# A nanobody against a peptidase M15A C-terminal domain-containing protein

The surface this nanobody covered on its target, a peptidase M15A C-terminal domain-containing protein, was built from two helical stretches and the loops beside them. One helix was rich in charged side chains, the other displayed leucines and a lysine, and the loops offered exposed backbone.

Target sequence: MGITVKYFKREEFNCTHTNNNGMDDVFLEKLDELREACGFPFVITSGYRDPSHPNEVNKEKPGTHSQGIACDIRVRNGVERMNIVHEALKLGFGGIGVARSFVHVDNRDTTPVMWTYS

Starting nanobody: DVQLVESGGGLVQPGGSLRLSCAASGFTPSIRFMSWFRQAPGKEREFIGAIALFFGFTEYADSEKGRFTISRDNSKNTLYLQMNSLRPEDTAVYYCAAGPGFRRFRAEGFDYWGQGTLVTVSS

Modelled complex:
């Protein structure tokens, strides 16, 4: 797959448990567009999760991180949070999770949803 | 099956108006946007504008500001394009498209296309 990604290296998304990488190329291309639109550097705090990851090993269906179609992006303030959410909506990301210190984005193919973390 | 059927094209005089319709069916949740494109003979398809299906906001190509309006009737799952102050250079086949919309609304971001409806602007 010859996807050119301008702002990221795949290693930024390695599973923290196994250090392997099952990121979907189409998702990475979409994330590149999000980074371009937002105009500030992204720090990826969570990317791929191998099916053997403790949080994934007992699931009948893989979560979006295990499908390689999700990541969590560090946010340091409300402006960064708003920017990512705004641009992710415009680009049609299917899942958006909002936390104090990060925003989760994913490319799920189900009805779009936004949630908060406690 | 996803189906998109355009209608409302025809011959219209310069300065006139025309409303195109796109009847849609079979959508899956992964379809985030509906859009209008047009294609004049010998040219690539040109983005006109799009509407976000879940939130209703619209985006238009810069060149089409002010003359064209996109709207949607959710109860009938029908997309409309209202075209005013038509000019001969608006002559084209007009296409309805649907898809995720990624790639900055380039045609590659739309998976489903209608057959097109011809609009001819001539005296």
């Amino acid at each position: 797959m010859g996807i050119t990604v301008k702002y990221f290296k795949r290693e930024e998304f390695n599973c923290t448990h196994t250090n392997n990488n099952g990121m979907d190329d189409v998702f990475l291309e979409k994330l590149d567009e999000l980074r371009e639109a937002c105009g500030f550097p992204f720090v990826i705090t969570s990317g791929y999760r191998d099916p053997s990851h403790p949080n994934e090993v007992n699931k009948e269906k893989p979560g979006t991180h295990s499908q390689g179609i999700a990541c969590d992006i560090r946010v340091r303030n409300g402006v960064e949070r708003m920017n990512i959410v705004h641009e992710a909506l415009k680009l049609g990301f299917g899942g958006i999770g909002v936390a104090r210190s990060f925003v989760h984005v994913d490319n799920r193919d189900t009805t779009p949803v936004m949630w908060t973390y406690s | 099956d996803v189906q998109l059927v355009e209608s409302g094209g025809g011959l219209v005089q310069p300065g006139g108006s025309l409303r195109l319709s796109c009847a849609a069916s079979g959508f899956t949740p992964s379809i985030r946007f509906m859009s209008w494109f047009r294609q004049a003979p010998g040219k690539e398809r040109e983005f006109i504008g799009a509407i976000a299906l879940f939130f209703g906001f619209t985006e238009y190509a810069d060149s089409e500001k002010g003359r064209f309006t996109i709207s949607r009737d959710n109860s009938k799952n029908t997309l409309y394009l209202q075209m005013n102050s038509l000019r001969p250079e608006d002559t084209a086949v007009y296409y309805c498209a649907a898809g995720p919309g990624f790639r900055r609304f380039r045609a590659e971001g739309f998976d489903y296309w209608g057959q097109g409806t011809l609009v001819t602007v001539s005296s």

Every structure and every effect on binding described here came from computation, and none from measurement. Each candidate was made from, and compared with, the best design so far, called the template. Residues are numbered sequentially along each chain, without an antibody numbering scheme.

## 1. R32W + F102Y

The binder's R32, in CDR1, hydrogen-bonded to the backbone of target G92, R108 and T110 and lay against G92 and P112. In CDR3, F102 touched target V26, E29 and K30. With both swapped, predicted affinity fell, and the complex could not be modelled reliably. Tryptophan cannot reproduce arginine's array of hydrogen bonds, a likely cost, although the two swaps were not separated.

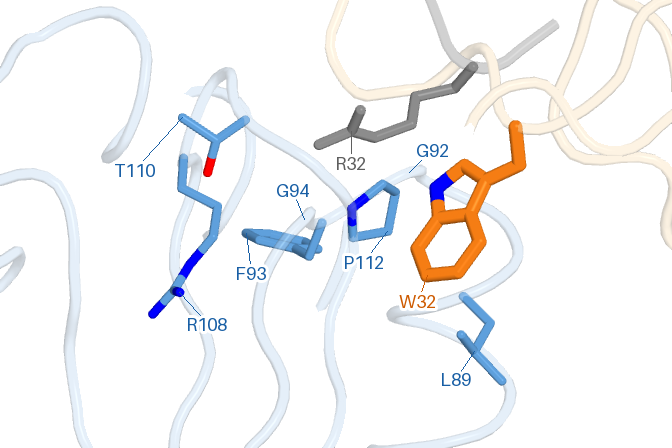
R32W beside target L89, G92, R108, T110 and P112, with the old side chain gray, the new one orange and target residues blue. In every panel, a dashed line is a polar contact in that particular model; a bond that most other predictions lack is treated as absent in the text.

## 2. P100G

P100, in CDR3, only grazed the target's L91. The glycine variant was predicted to bind worse, and its placement on the target was uncertain. So little contact was at stake that the proline may have mattered mainly by restricting the loop's shape.

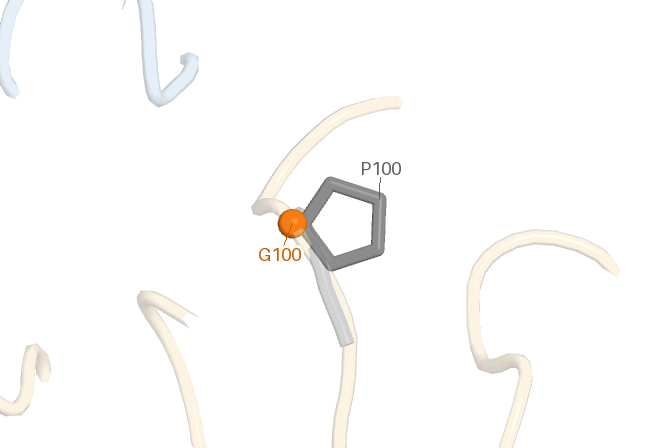
P100G, with no target residue near enough to be drawn.

## 3. F105Y + A107V

Of these two CDR3 residues, F105 brushed target K90, while A107 had no lasting contact. Predicted affinity was lower for the pair of swaps. No dependable binding geometry emerged, and the sparse original contacts did not explain the loss.

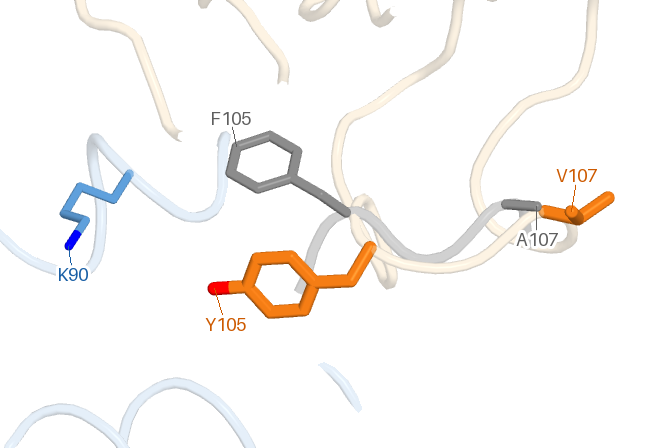
F105Y and A107V, shown with target K90.

## 4. A52V

A52 sat in CDR2 without steadily touching the target. On the swap to valine, predicted affinity rose sharply, and this candidate became the template. V52 made light contact with target L89, K90 and G92, and binder F55 now reached target P112. The two added methyl groups probably filled a gap and settled CDR2 against the surface. The gain came despite the loss of a salt bridge from binder E59 to target K90 and of the contact between binder F102 and target K30.

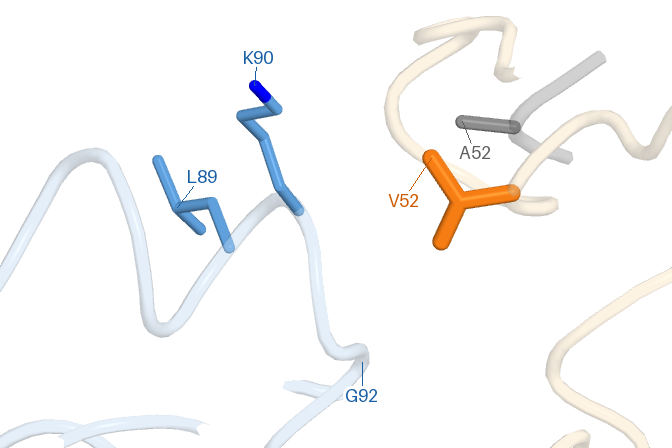
A52V beside target L89, K90 and G92.

## 5. F54M + R104H

F54 in CDR2 rested on the target's P112, and R104 in CDR3 just reached the target's E33. Together, the swaps were predicted to weaken binding. M54 still met P112, and H104 formed a backbone hydrogen bond to E33, but binder F55 lost its own contact with P112. A flexible methionine may have supported the CDR2 patch less well than a ring, though the histidine could equally have been responsible.

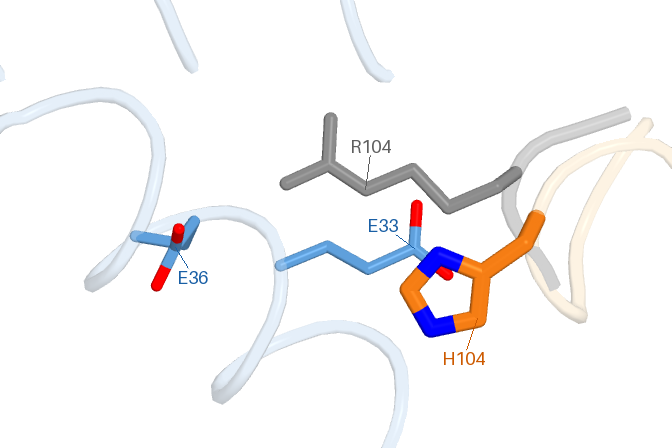
R104H beside target E33 and E36.

## 6. F33Y

The ring of F33, in CDR1, lay against target L91 and G92. Tyrosine added only a hydroxyl, yet predicted affinity fell steeply and no reliable complex was obtained. The ring probably occupied a snug site with neither room nor a hydrogen-bonding partner for a polar tip.

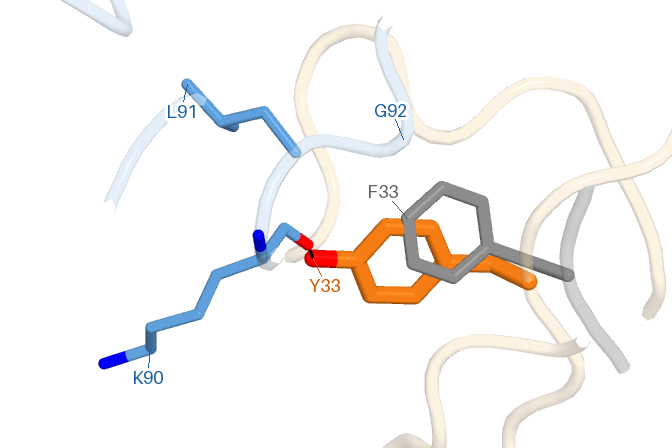
F33Y beside target K90, L91 and G92.

## 7. F57Y + R104H

F57 in CDR2 covered target L89 and K90, while the binder's R104 skimmed target E33. This candidate was predicted to bind worse. Y57 kept only K90, H104 made a backbone hydrogen bond to E33, and binder F55 again left target P112. The resemblance to candidate 5 cast suspicion on their shared histidine, which is mostly uncharged and faced an acidic helix, but that swap was never tested alone.

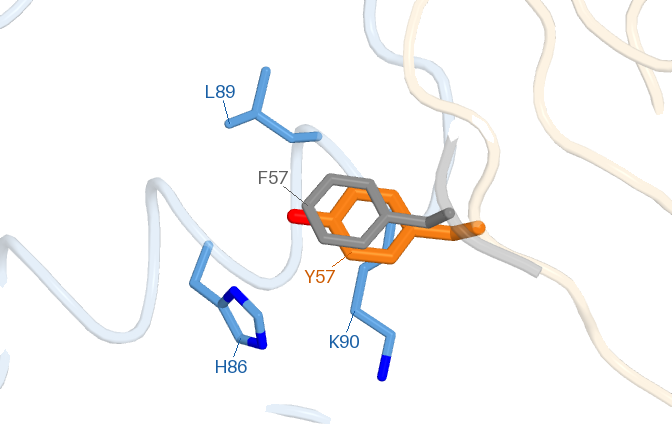
F57Y beside target H86, L89 and K90.

## 8. F55L + R103E

In the template, F55 of CDR2 spanned target L89 and P112, and R103 of CDR3 formed a salt bridge with target E29. Predicted affinity was far lower after the swaps, with no trustworthy arrangement of the two chains. Glutamate would be expected to repel E29, and leucine offers less surface than phenylalanine, so either could have contributed.

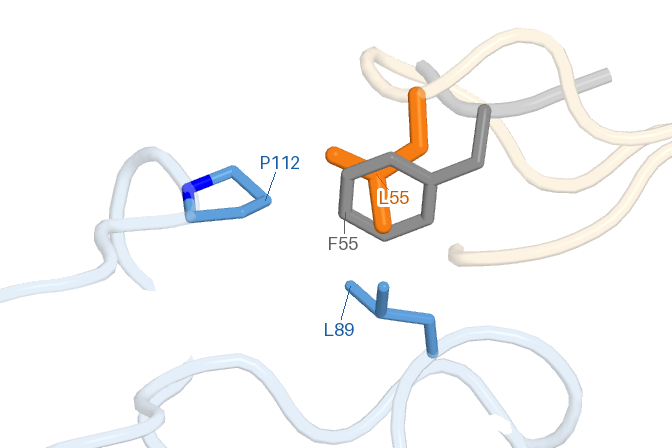
F55L beside target L89 and P112.

## 9. L53V + F54Y

Within CDR2, L53 had no stable target contact, whereas F54 leaned on target P112. The double swap was predicted to strengthen binding and was carried into the template. Y54 stayed on P112, and V53 remained out of contact, so the contacts gave no clear reason for the gain. Aromatic rings generally stack well on proline, and this site evidently accommodated a hydroxyl more readily than binder position 33 did.

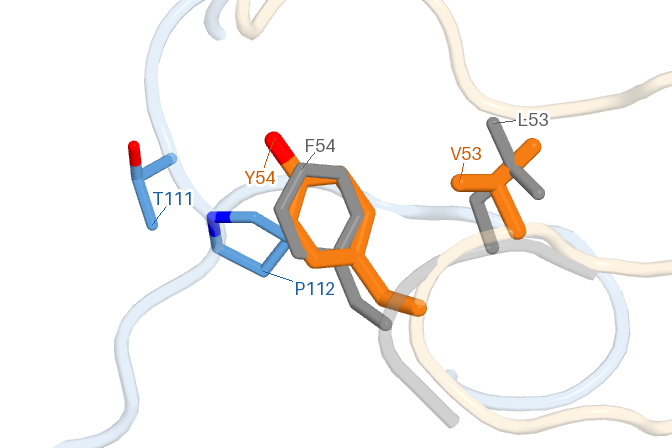
L53V and F54Y, shown with target T111 and P112.

## 10. G101D + F102R

G101 in CDR3 made no steady contact, and its neighbour F102 touched the target's V26. Predicted affinity rose, and both swaps joined the template. D101 lay against V26, formed a salt bridge with target K30 and hydrogen-bonded to target N107. R102 paired with target E33 and rested on target L91. Further along the binder's loop, R103 gained contact with V26, and R106 formed a salt bridge with target E29. The likely benefit was a closer match to the helix's mixed charges, with an acid facing lysine and arginines facing glutamates.

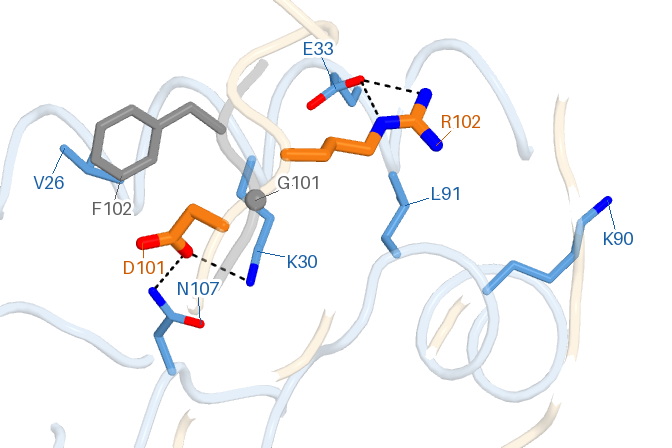
G101D and F102R among target V26, K30, E33, K90, L91 and N107.

## 11. P100G + R102F

The binder's P100 now lightly touched target K30, while its R102 engaged target E33 and L91. Swapping both lowered predicted affinity. F102 touched the same two residues but could form no salt bridge, and binder D101 lost its hold on target V26, K30 and N107. Binder R104 picked up a salt bridge with E33, which may have offset part of the damage.

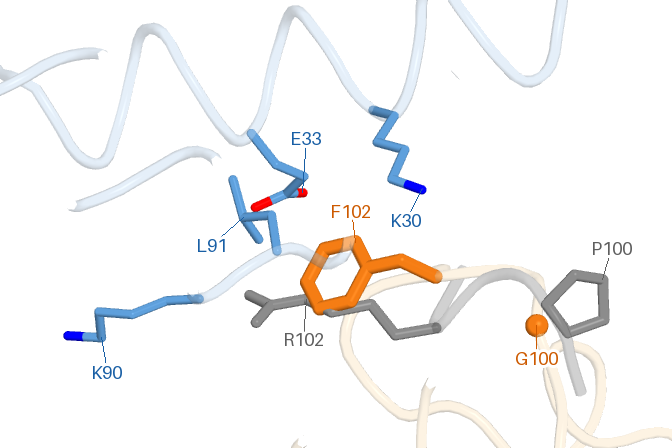
P100G and R102F beside target K30, E33, K90 and L91.

## 12. R102F + G109S

Here R102, the partner of target E33 and L91, was swapped along with G109, a CDR3 residue without steady contact. The candidate was predicted to bind much worse. F102 scarcely reached either partner, and S109 stayed out of contact. Binder D101 left target V26, and binder R104 lost the salt bridges it made in the template with target D32 and E36. Removing one arginine may have unsettled the whole loop, though the serine's share was unknown.

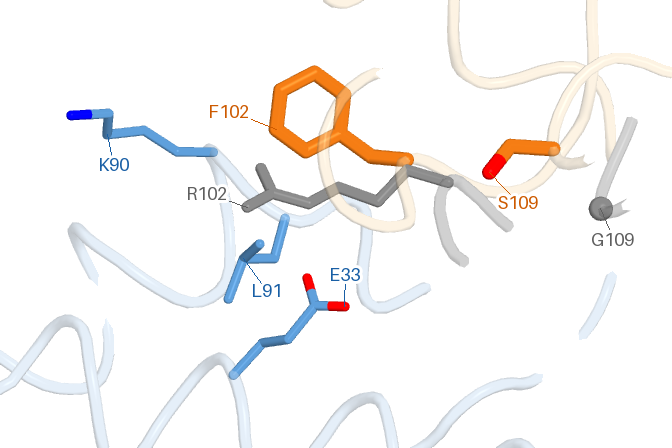
R102F and G109S, shown with target E33, K90 and L91.

## 13. R102F

This candidate changed only the binder's R102, with its salt bridge to target E33 and its contact with target L91. Predicted affinity fell sharply. F102 merely grazed E33, binder D101 lost target V26 and N107, and binder R103 also left V26. The single swap showed that the arginine mattered in this template, probably both as a charge partner and as a brace for its neighbours.

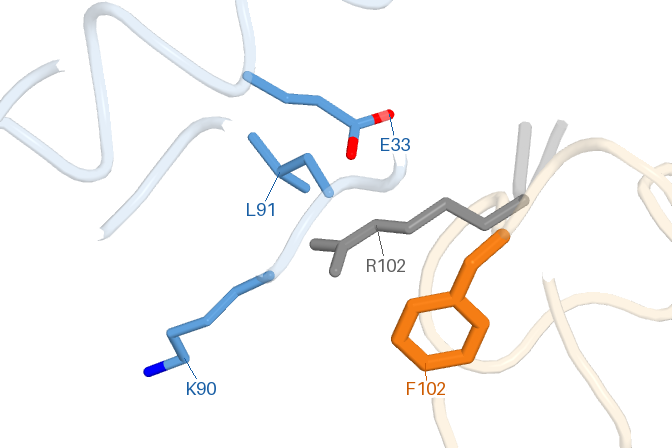
R102F beside target E33, K90 and L91.

## 14. P29S + D101G

P29 in CDR1 sat against target T110, and D101 in CDR3 contacted target V26, K30 and N107. The swaps were predicted to weaken binding greatly. S29 kept T110 and added a hydrogen bond to the backbone of target D109, whereas G101 held nothing. Packing was also lost between binder R32 and target G92, binder V52 and target K90, and binder R102 and target L91. The missing aspartate seemed the likelier cause, although it was not isolated.

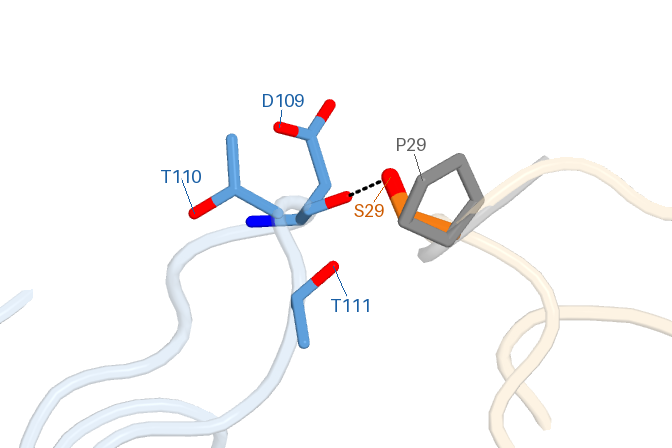
P29S beside target D109, T110 and T111.

## 15. R32L + F57V

The binder's R32 bonded to the backbone of target G92, R108 and T110 and touched P112, while its F57 covered target L89 and K90. With aliphatic residues at both positions, predicted affinity was much lower, and the nanobody could not be placed with confidence. Leucine has no side-chain hydrogen-bond donors and valine has a short reach, so two anchors may have been lost at once.

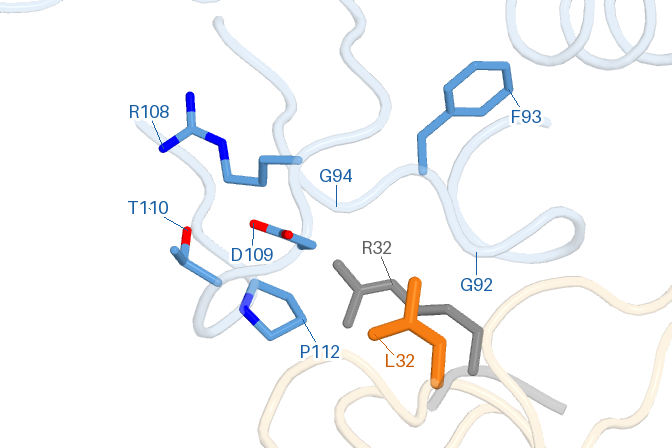
R32L beside target G92, F93, G94, R108, D109, T110 and P112.

## 16. P100G + D101G

In CDR3, P100 brushed target K30, and D101 engaged target V26, K30 and N107. A large fall in predicted affinity followed the two swaps. G100 still brushed K30, but G101 had no stable partner. Binder R102 shifted from target E33 and L91 onto V26, which binder R103 no longer touched. Consecutive glycines probably loosened the loop while also removing its acidic anchor.

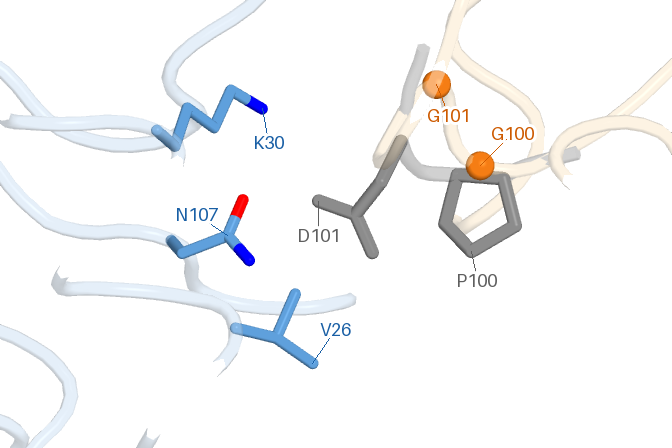
P100G and D101G beside target V26, K30 and N107.

## 17. R104L

The template's R104 formed salt bridges with target D32 and E36 and lay across target E33. The leucine variant was predicted to bind far worse. L104 retained only the E33 contact, while binder D101 lost target V26 and N107 and binder R102 lost target L91. Nonpolar contact apparently could not substitute for positive charge on this acidic patch.

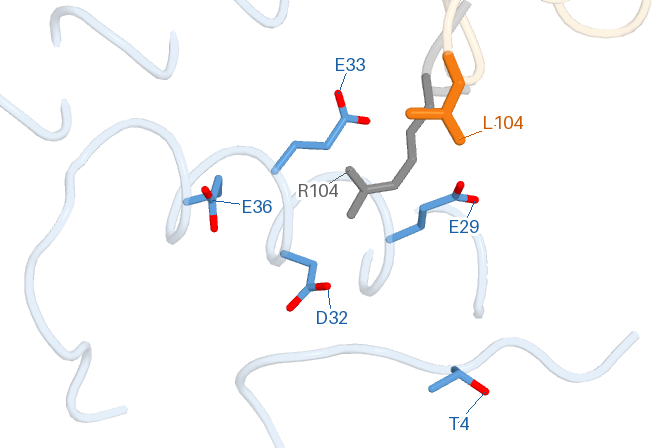
R104L beside target E29, D32, E33 and E36.

## The preferred design and its interface

Candidate 10 ranked highest in the series. It carried A52V + L53V + F54Y + G101D + F102R, its interface was modelled with confidence, and its predicted affinity was far higher than that of the start.

Final sequence: DVQLVESGGGLVQPGGSLRLSCAASGFTPSIRFMSWFRQAPGKEREFIGAIVVYFGFTEYADSEKGRFTISRDNSKNTLYLQMNSLRPEDTAVYYCAAGPDRRRFRAEGFDYWGQGTLVTVSS

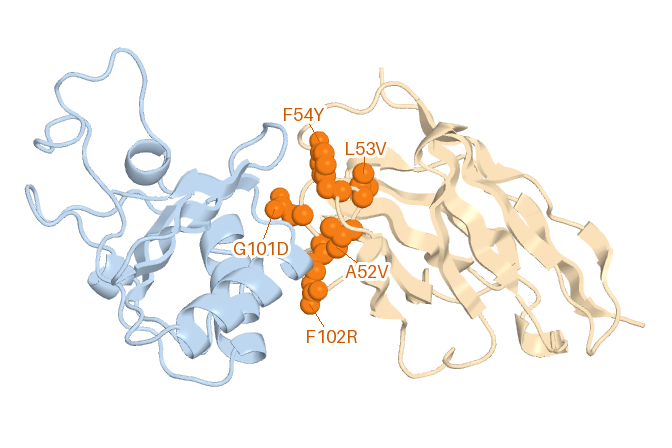
The whole final complex, with the target pale blue, the binder pale orange and side chains that differ from the start as orange spheres.

Against the target's loops, the predictions favored an arginine at binder position 32 to donate hydrogen bonds to exposed backbone, with phenylalanine at 33 beside it. Over target L89, K90 and P112, they favored valine over alanine at binder position 52, along with aromatic rings at 54, 55 and 57. Support for the arginine and these three rings came only from paired swaps.

Along the charged helix, the predictions favored a complementary CDR3: aspartate at 101 for target K30 and N107, arginine at 102 for target E33, arginine at 104 for target D32 and E36, and arginines at 103 and 106 for target E29. These residues appeared to work together, since a swap at one often cost its neighbours their contacts.

The models argued against a hydroxyl on the ring at binder position 33, glycine at 100 or 101, and hydrophobic or acidic replacements for the arginines that engaged the target.